Engineer: The target is small ribosomal subunit protein bS6 from Chloroflexota.

Target sequence: MREYELVFMIRPEVTDDELPGVVDRVKQIVADCGGTIARLTSWGRRKLAYPIANALEATYMLAHLQLEPSTALKLEANLRLADDVLRHLLVRSEGWGQVTAIPSSGEESKESSHGQSE

Starting binder: SQEEMYASMPEFANEGLRKGISYEKVVKEWEKKFKKENGHFSEQEIQIALKYFKLIAKFIYSQ

Here is the predicted structure of the unmutated complex.
Amino acid sequence: MREYELVFMIRPEVTDDELPGVVDRVKQIVADCGGTIARLTSWGRRKLAYPIANALEATYMLAHLQLEPSTALKLEANLRLADDVLRHLLVRSEGWGQVTAIPSSGEESKESSHGQSE
Amino acid sequence: SQEEMYASMPEFANEGLRKGISYEKVVKEWEKKFKKENGHFSEQEIQIALKYFKLIAKFIYSQ
Repeated sequence: MREYELVFMIRPEVTDDELPGVVDRVKQIVADCGGTIARLTSWGRRKLAYPIANALEATYMLAHLQLEPSTALKLEANLRLADDVLRHLLVRSEGWGQVTAIPSSGEESKESSHGQSE
Repeated sequence: SQEEMYASMPEFANEGLRKGISYEKVVKEWEKKFKKENGHFSEQEIQIALKYFKLIAKFIYSQ
């Protein structure tokens, strides 16, 4: 088991009501690879520098997970097949102990976008 | 606020990419702004925040 950081983007068509279901599917993909998510946070819905798959924005998520290195390629392959995940980046972490610098709230309750775009 | 700086990391990196700013430069610009707005943070706290900015910026710039 090694510590990993997974950044992924969720399609803008996923509503705030649908987001927990997409997150659960990602959790299941990790679990199917024998991994465990220790923490999941959101940077929220953000504008993209350029359109990706005709999207002009996406929801950015950060997961801290433990995974056997031998299953990392399987996890990445399964994430590429997930329809709601536009892109991902899986990197080996050198430690999670400083995550307090990243917002832990997945859905910022004060964000005006939660009802229509997030 | 510091929460807004953390939450806006992807937007800062996306804006830099859109403007044609190199990865190395956008990281330095973010660090300078973060230190200016959060000057009470220890060097360790600054390096932790910088680690996560580098992670999301690497992701965004690899598009």

Analyst: Every structure and outcome here is computed from predictions of the binding interface, and none is measured.

Engineer: Binder Phe59, in helix 3, lies against target Val7, Met9, Tyr60, Arg87, His88 and Leu89. How would binding shift with Phe59Ala?

Analyst: It is predicted to weaken, and no reliable bound arrangement emerges. A methyl group probably cannot cover the broad, largely nonpolar patch that the ring occupies. Phe59 stays.

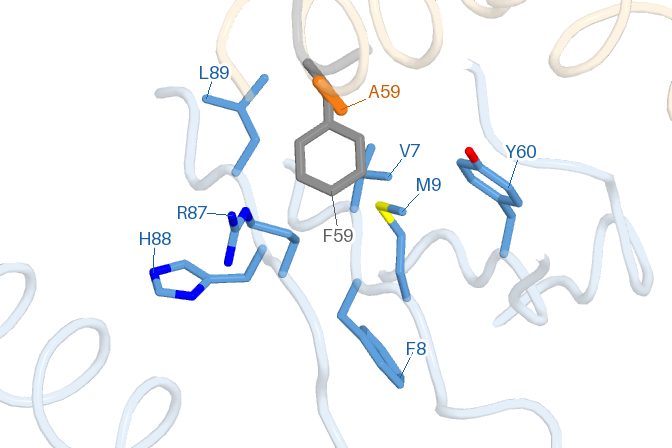
Phe59Ala near target Val7, Tyr60 and Leu89, with the old side chain gray, the new one orange and target residues blue. In every panel, a dashed line is a polar contact in that particular model; the description keeps to bonds found in a majority of the models.

Engineer: Binder Tyr6, in helix 1, has a backbone hydrogen bond with target Trp43 and touches Pro103. In helix 3, Lys51 pairs with target Glu5 and bonds to the Gly95 backbone, while Tyr52 meets Leu62, His64, Val99 and Ile102. How would you categorise Tyr6Ala, Lys51Phe and Tyr52Leu together?

Analyst: Affinity-reducing, by prediction, with the binder's placement uncertain. Losing a salt bridge and shrinking a well-packed side chain could both hurt, but the effects can't be separated.

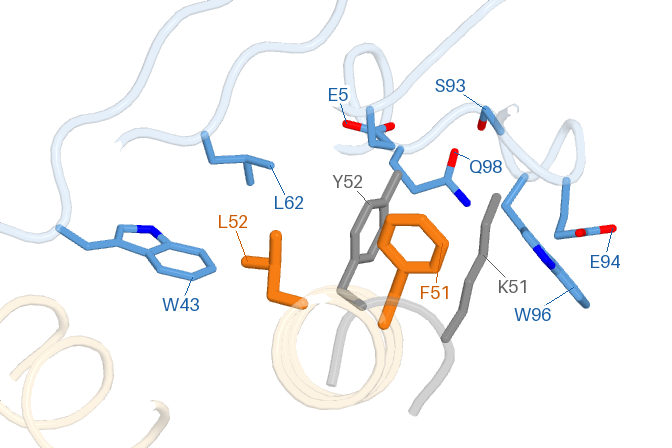
Tyr52Leu and Lys51Phe near target Glu5, Trp43 and Leu62.

Engineer: Does Tyr6Ser alone, at that position beside target Trp43 and Pro103, raise binding?

Analyst: It doesn't; predicted binding is about flat. Ser6 makes no lasting contact with the target, which suggests the tyrosine ring contributes little. The starting design remains the incumbent.

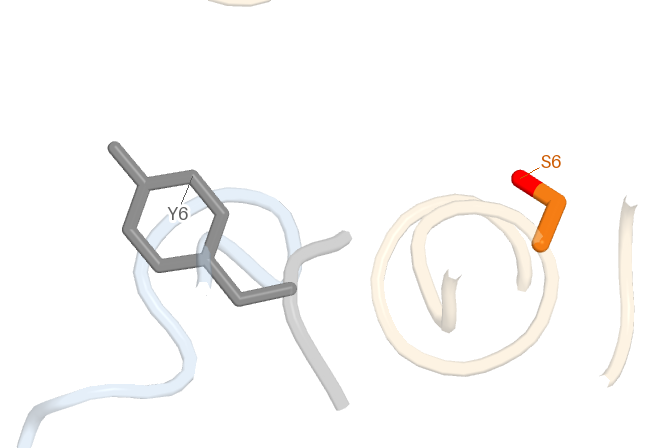
Tyr6Ser, with no target residue close enough to be drawn.

Engineer: In helix 1, Glu3 grazes target Pro103, Tyr6 contacts Trp43 and Pro103, and Leu17 rests on the loop residues Ala49 and Tyr50. What is your verdict on Glu3Gln, Tyr6Asn and Leu17Phe?

Analyst: Unfavourable; predicted binding goes down, and the complex is poorly defined. Since position 6 tolerates serine, I suspect the lost charge or the bulkier ring by the loop, though neither is isolated.

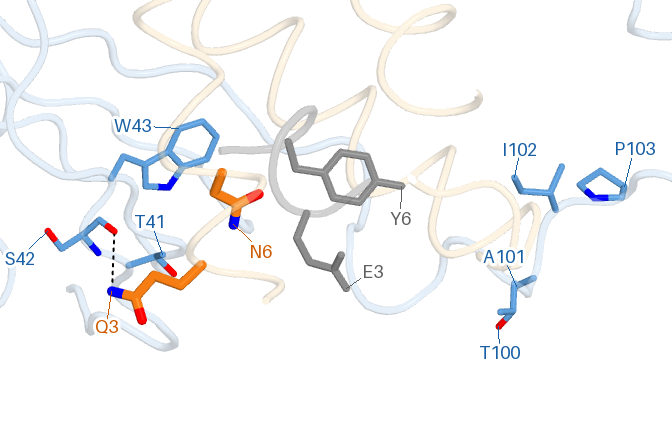
Tyr6Asn and Glu3Gln near target Thr41, Trp43 and Pro103.

Engineer: Binder Leu55, in helix 3, sits on the target's strand residues Glu5 and Val7. Would Leu55Arg make a stronger or weaker binder?

Analyst: Weaker, in the model, with no dependable docking. Arginine might seem a partner for Glu5, but putting a long, charged side chain against Val7 probably costs more than that pairing could repay.

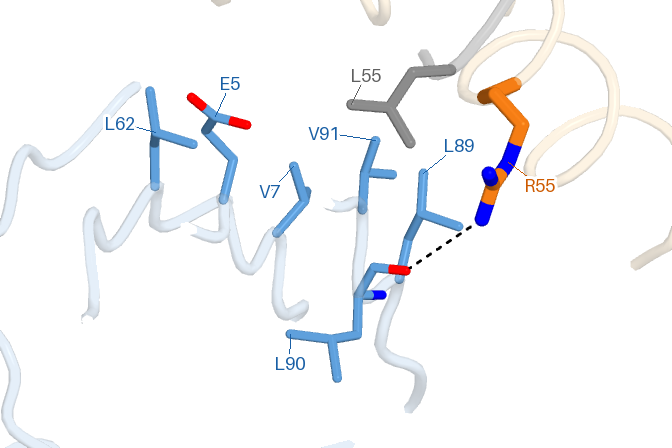
Leu55Arg near target Glu5, Val7 and Leu62.

Engineer: Binder Ile60, late in helix 3, leans on target Tyr60. Could Ile60Leu boost affinity?

Analyst: No, it is expected to reduce it, and the binder finds no convincing position. Both residues are equally large and nonpolar, so branching may matter, but the contacts don't explain the loss.

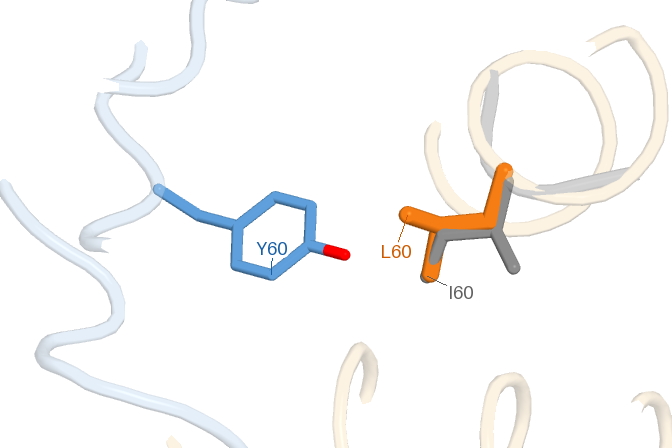
Binder Ile60Leu beside target Tyr60.

Engineer: Binder Glu11, in helix 1, forms a salt bridge with target Arg46, and Tyr6 still meets Trp43 and Pro103. How would binding respond to Tyr6Lys with Glu11Asp?

Analyst: It is predicted to strengthen, making this variant the incumbent. Lys6 keeps the backbone bond to Trp43, Asp11 keeps the salt bridge, and binder Gln63 now reaches target Tyr50. The shorter acid may hold Arg46 with less flexibility, but neither mutation can take the credit alone.

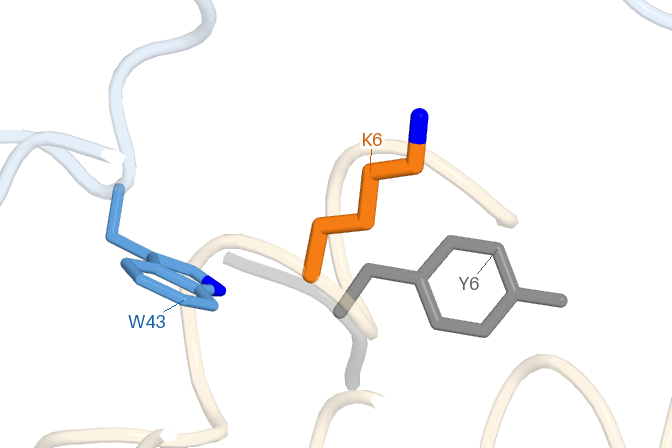
Tyr6Lys beside target Trp43.

Engineer: In this incumbent, Lys58 touches target Leu89. Phe59 covers its patch from Val7 to Leu89 and has a backbone hydrogen bond with Arg87. Where would you class Lys58Pro with Phe59Tyr?

Analyst: As strongly affinity-reducing in the prediction, with no trustworthy complex. Proline lacks the amide hydrogen a helix needs, and tyrosine brings a hydroxyl to a largely nonpolar patch. Either could be responsible.

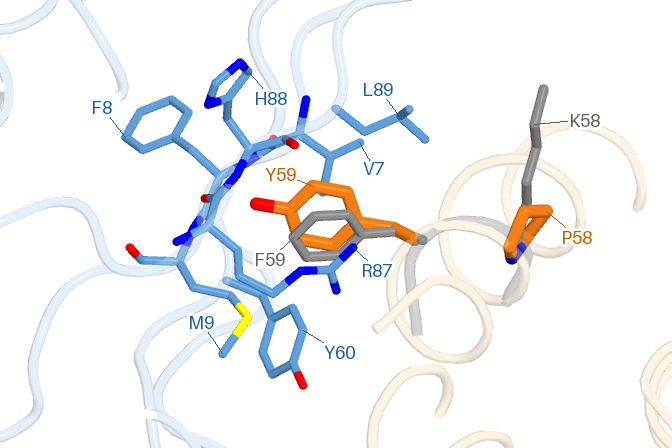
Phe59Tyr and Lys58Pro near target Val7, Arg87 and Leu89.

Engineer: Leu55 still lies on target Glu5 and Val7. Does Leu55Ile raise binding?

Analyst: It doesn't; it lowers predicted binding sharply. Ile55 keeps Glu5 but loses Val7, and the binder moves. Lys51 picks up target Trp96, while Arg18 leaves Ala49 and Lys58 leaves Leu89. Isoleucine branches next to the backbone and may lack leucine's reach, so being hydrophobic seems insufficient here.

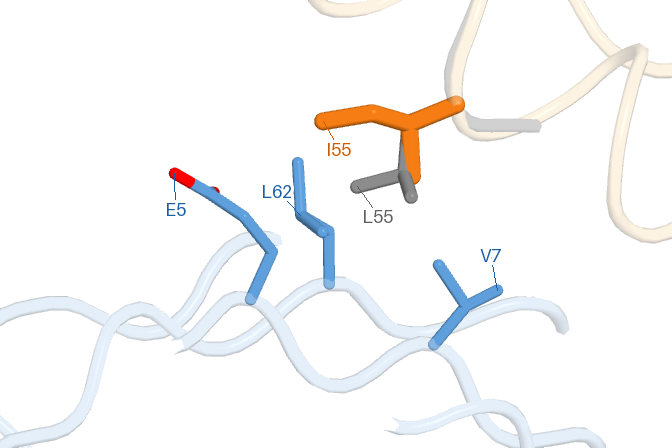
Leu55Ile near target Glu5, Val7 and Leu62.

Engineer: Binder Pro10, within helix 1, nestles against target Trp43, Arg46 and Tyr60. How do you judge Pro10Leu?

Analyst: Favourable; predicted binding goes up, and this becomes the incumbent. Leu10 meets the same residues, but the binder resettles. Its Glu3 gains a salt bridge with target Arg39, and Gln2 reaches Trp96 and Thr100, although Ala7 and Asn14 lose hydrogen bonds to Arg46 and Tyr60 respectively. Leucine plausibly makes the helix more regular while fitting the aromatic surface well.

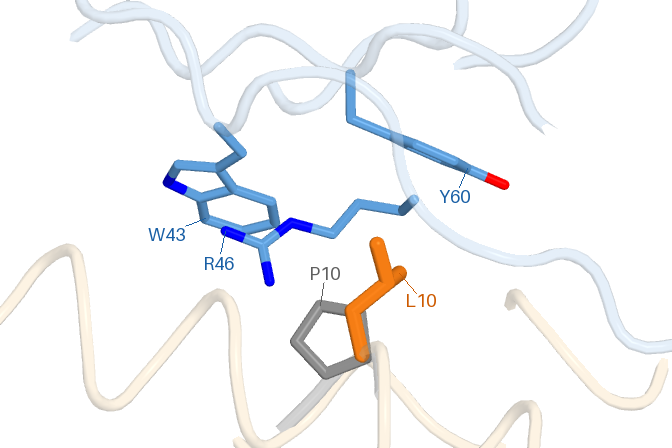
Pro10Leu against target Trp43, Arg46 and Tyr60.

Engineer: Gln2 now hydrogen-bonds to target Trp96 and Thr100. In helix 3, Ile48 touches target Gly95, Trp96 and Val99, and Ile56 only brushes Leu89. Stronger or weaker with Gln2Asn, Ile48Tyr and Ile56Met?

Analyst: Stronger, as modelled, so all three carry forward. Asn2 has no stable partner, Tyr48 lies on Gly97 and Val99, and Met56 reaches Trp43. The binder shifts, giving up helix 1 contacts with Trp96, while Leu55 gains Val99, Thr100 and Ala101. Better packing along helix 3 may outweigh the losses, though no single mutation is isolated.

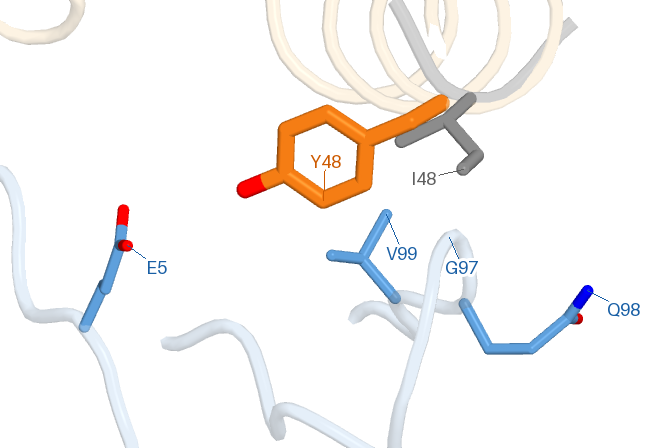
Ile48Tyr near target Gly97, Gln98 and Val99.

Engineer: Phe59 now sits on target Arg87, His88 and Leu89, with its backbone bond to Arg87. Could Phe59Met improve binding?

Analyst: No, it is predicted to reduce binding. Met59 touches the same residues but loses the hydrogen bond. As the binder moves, Tyr48 leaves target Gly97 and Val99 and Tyr52 leaves Glu5, despite new packing on Val91 and Leu89. A flexible chain probably anchors the helix less well than a flat ring.

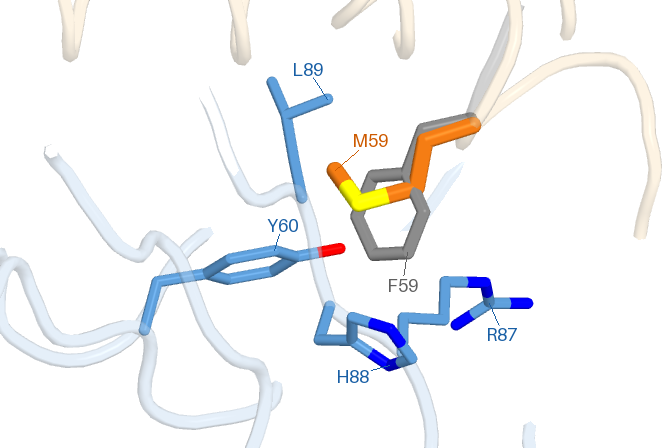
Phe59Met near target Arg87, His88 and Leu89.

Engineer: Binder Tyr52 hydrogen-bonds to target Glu5, Phe59 holds the Arg87 to Leu89 stretch, and Ile60 skims Tyr60 and Arg87. What would Tyr52Asn, Phe59Tyr and Ile60Glu do to binding?

Analyst: It is expected to weaken greatly, and no credible bound structure appears. All three make helix 3 more polar, which may spoil its packing, but their shares are unknown.

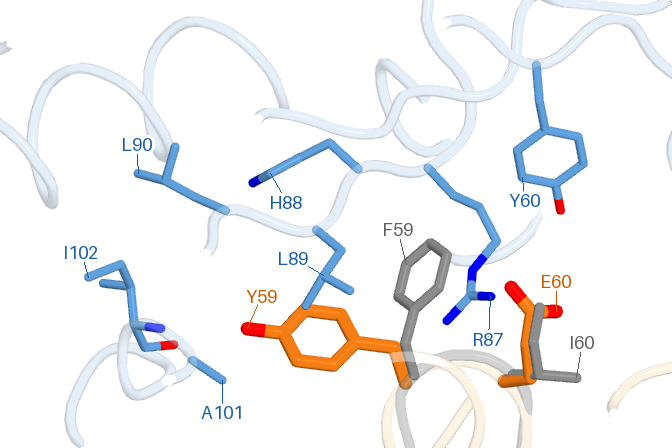
Phe59Tyr and Ile60Glu near target Tyr60, Arg87 and Leu89.

Engineer: Binder Leu17 touches target Ala49, with Tyr52 on Glu5 and Phe59 on Arg87, His88 and Leu89. Which category fits Leu17Ala, Tyr52Phe and Phe59Pro?

Analyst: Heavily affinity-reducing, by prediction, with the docking unresolved. Proline removes the ring and may distort the helix, phenylalanine lacks the hydroxyl to bond with Glu5, and alanine offers less surface. Any of these could contribute.

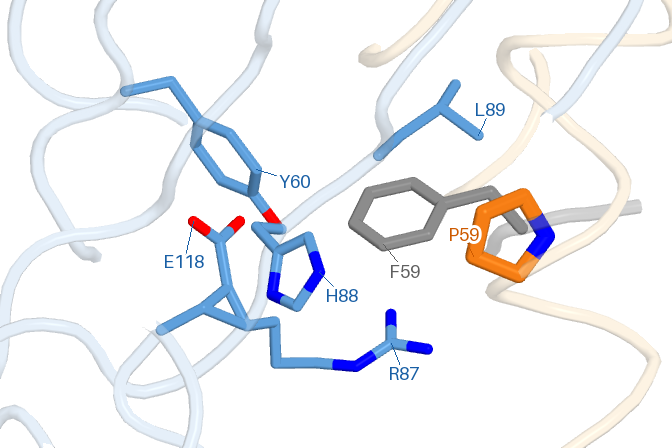
Phe59Pro near target Tyr60, Arg87, His88 and Leu89.

Engineer: Binder Arg18, in helix 1, lies against target Ala49 and the like-charged Lys47, and bonds to the Leu48 backbone. Does Arg18Phe raise binding?

Analyst: It doesn't; computed binding falls. Phe18 keeps only Ala49. The binder shifts, and although Lys51 finds target Glu94, Leu55 loses Val99, Thr100 and Ala101. Arginine's hydrogen bond and packing seem worth more than relief from the charge repulsion.

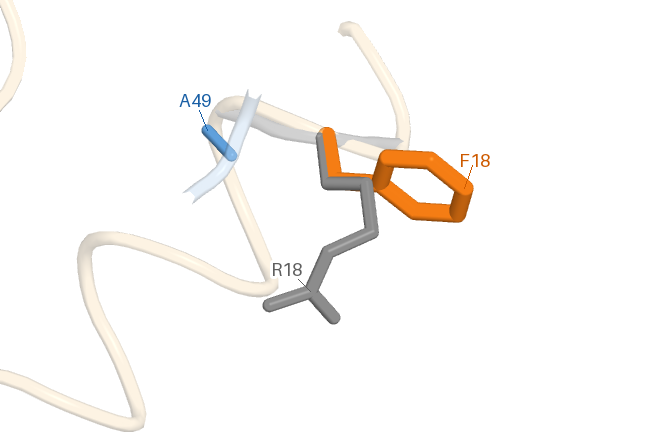
Arg18Phe beside target Ala49.

Engineer: Lys51 only just reaches target Gly97, Gln98 and Val99, while Leu55 fits against Val91, Val99, Thr100 and Ala101. Your verdict on Lys51Asp with Leu55Tyr?

Analyst: Very unfavourable; predicted binding drops steeply. Asp51 holds no consistent contact, and Tyr55 retains only Ala101. Contacts appear with target Trp96 and Met9, but binder Asn14 and Arg18 lose their hydrogen bonds to the Leu48 and Ala49 loop. Tyrosine may be too bulky here, though the charge reversal could also matter.

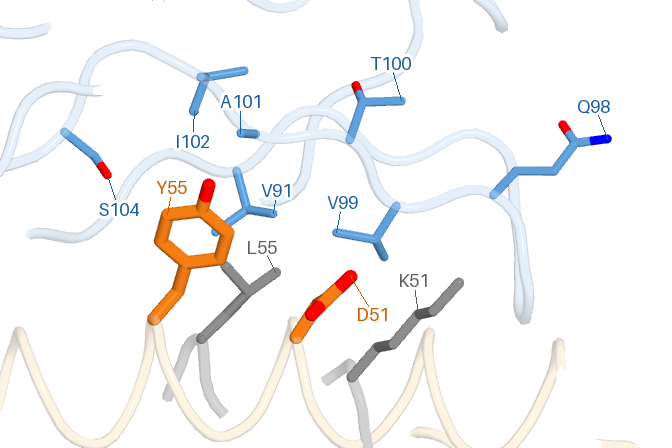
Leu55Tyr and Lys51Asp near target Val91, Val99 and Ala101.

Engineer: Lys6 now pairs with target Glu5 and touches Trp43, Leu10 lies on Trp43, Arg46 and Tyr60, and Tyr52 bonds to Glu5. Would Lys6Phe, Leu10Met and Tyr52Leu give a stronger or weaker binder?

Analyst: Much weaker, the model suggests. Phe6 meets Thr41 and Trp43, Met10 loses Trp43, and Leu52 moves to Trp43 and Trp96. The binder slides, and Glu3 parts from target Arg39. Stripping Glu5 of these polar partners could be costly, but so could the methionine.

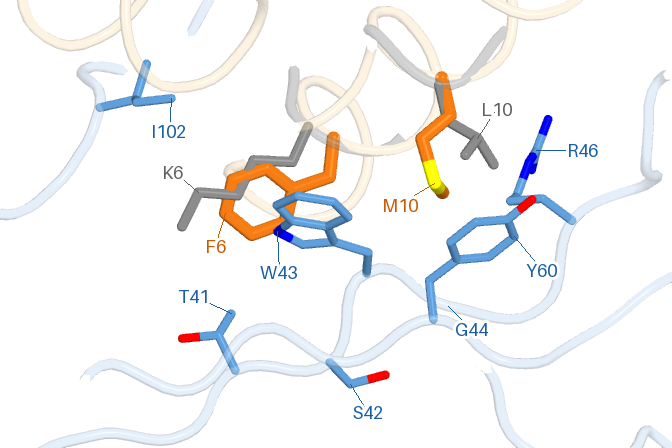
Lys6Phe and Leu10Met near target Thr41, Trp43, Arg46 and Tyr60.

Engineer: Could Leu10Met by itself, on that Trp43, Arg46 and Tyr60 surface, boost binding?

Analyst: No, it is predicted to reduce binding a great deal. Met10 keeps those partners, yet the binder shifts, with Tyr48 losing target Gly97 and Leu55 losing Val99 and Thr100. Leucine's shape may set the register of both helices. This mutation alone could account for the previous variant's drop.

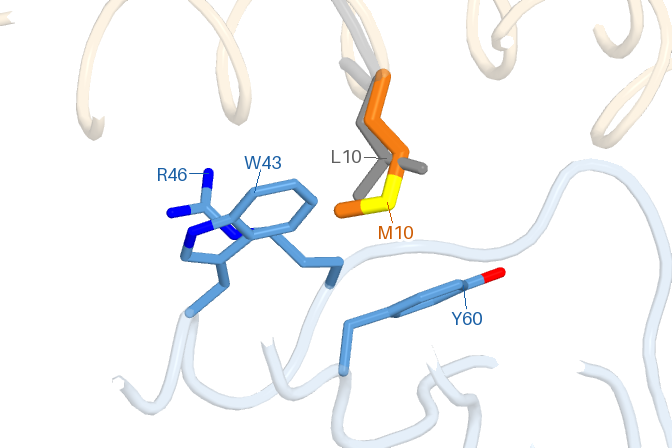
Leu10Met against target Trp43, Arg46 and Tyr60.

Engineer: Which design comes out best overall?

Analyst: The incumbent carrying Gln2Asn, Tyr6Lys, Pro10Leu, Glu11Asp, Ile48Tyr and Ile56Met. It is predicted to bind far better than the starting design, with a confidently modelled interface.

Final binder: SNEEMKASMLDFANEGLRKGISYEKVVKEWEKKFKKENGHFSEQEIQYALKYFKLMAKFIYSQ

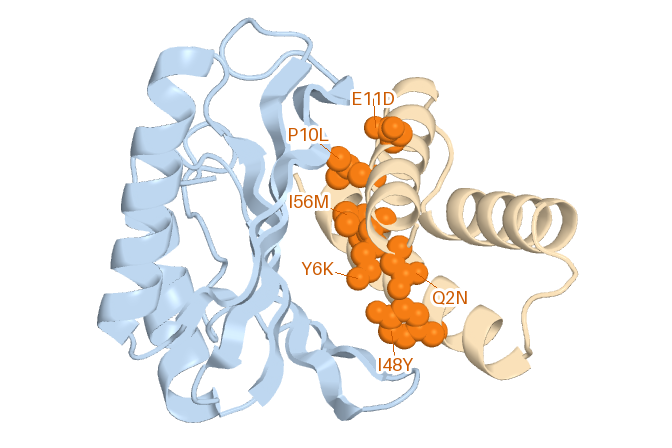
The whole final complex, with the target pale blue, the binder pale orange and side chains that differ from the start as orange spheres.

Engineer: What does this target want from a binder?

Analyst: The predictions favour precisely shaped nonpolar anchors on helices 1 and 3. Binder Leu10 covers target Trp43, Arg46 and Tyr60, Leu55 fits Val91 and Val99 to Ala101, and the Phe59 ring lies on Arg87 to Leu89. Tyr48 and Met56 add packing, though their support comes only from a combined variant.

Around these, the models favour polar partners. Binder Glu3 and Asp11 pair with target Arg39 and Arg46, Lys6 and Tyr52 engage Glu5, and Asn14 and Arg18 bond to the backbone of the Leu48 and Ala49 loop. Of these, only Arg18 is tested alone in that role.

The predictions argue against proline within these helices, a charge at binder position 55, and losing the ring at 59. Even mild-looking swaps, such as methionine at 10, isoleucine at 55 or leucine at 60, are expected to cost binding, so shape appears to matter as much as hydrophobicity.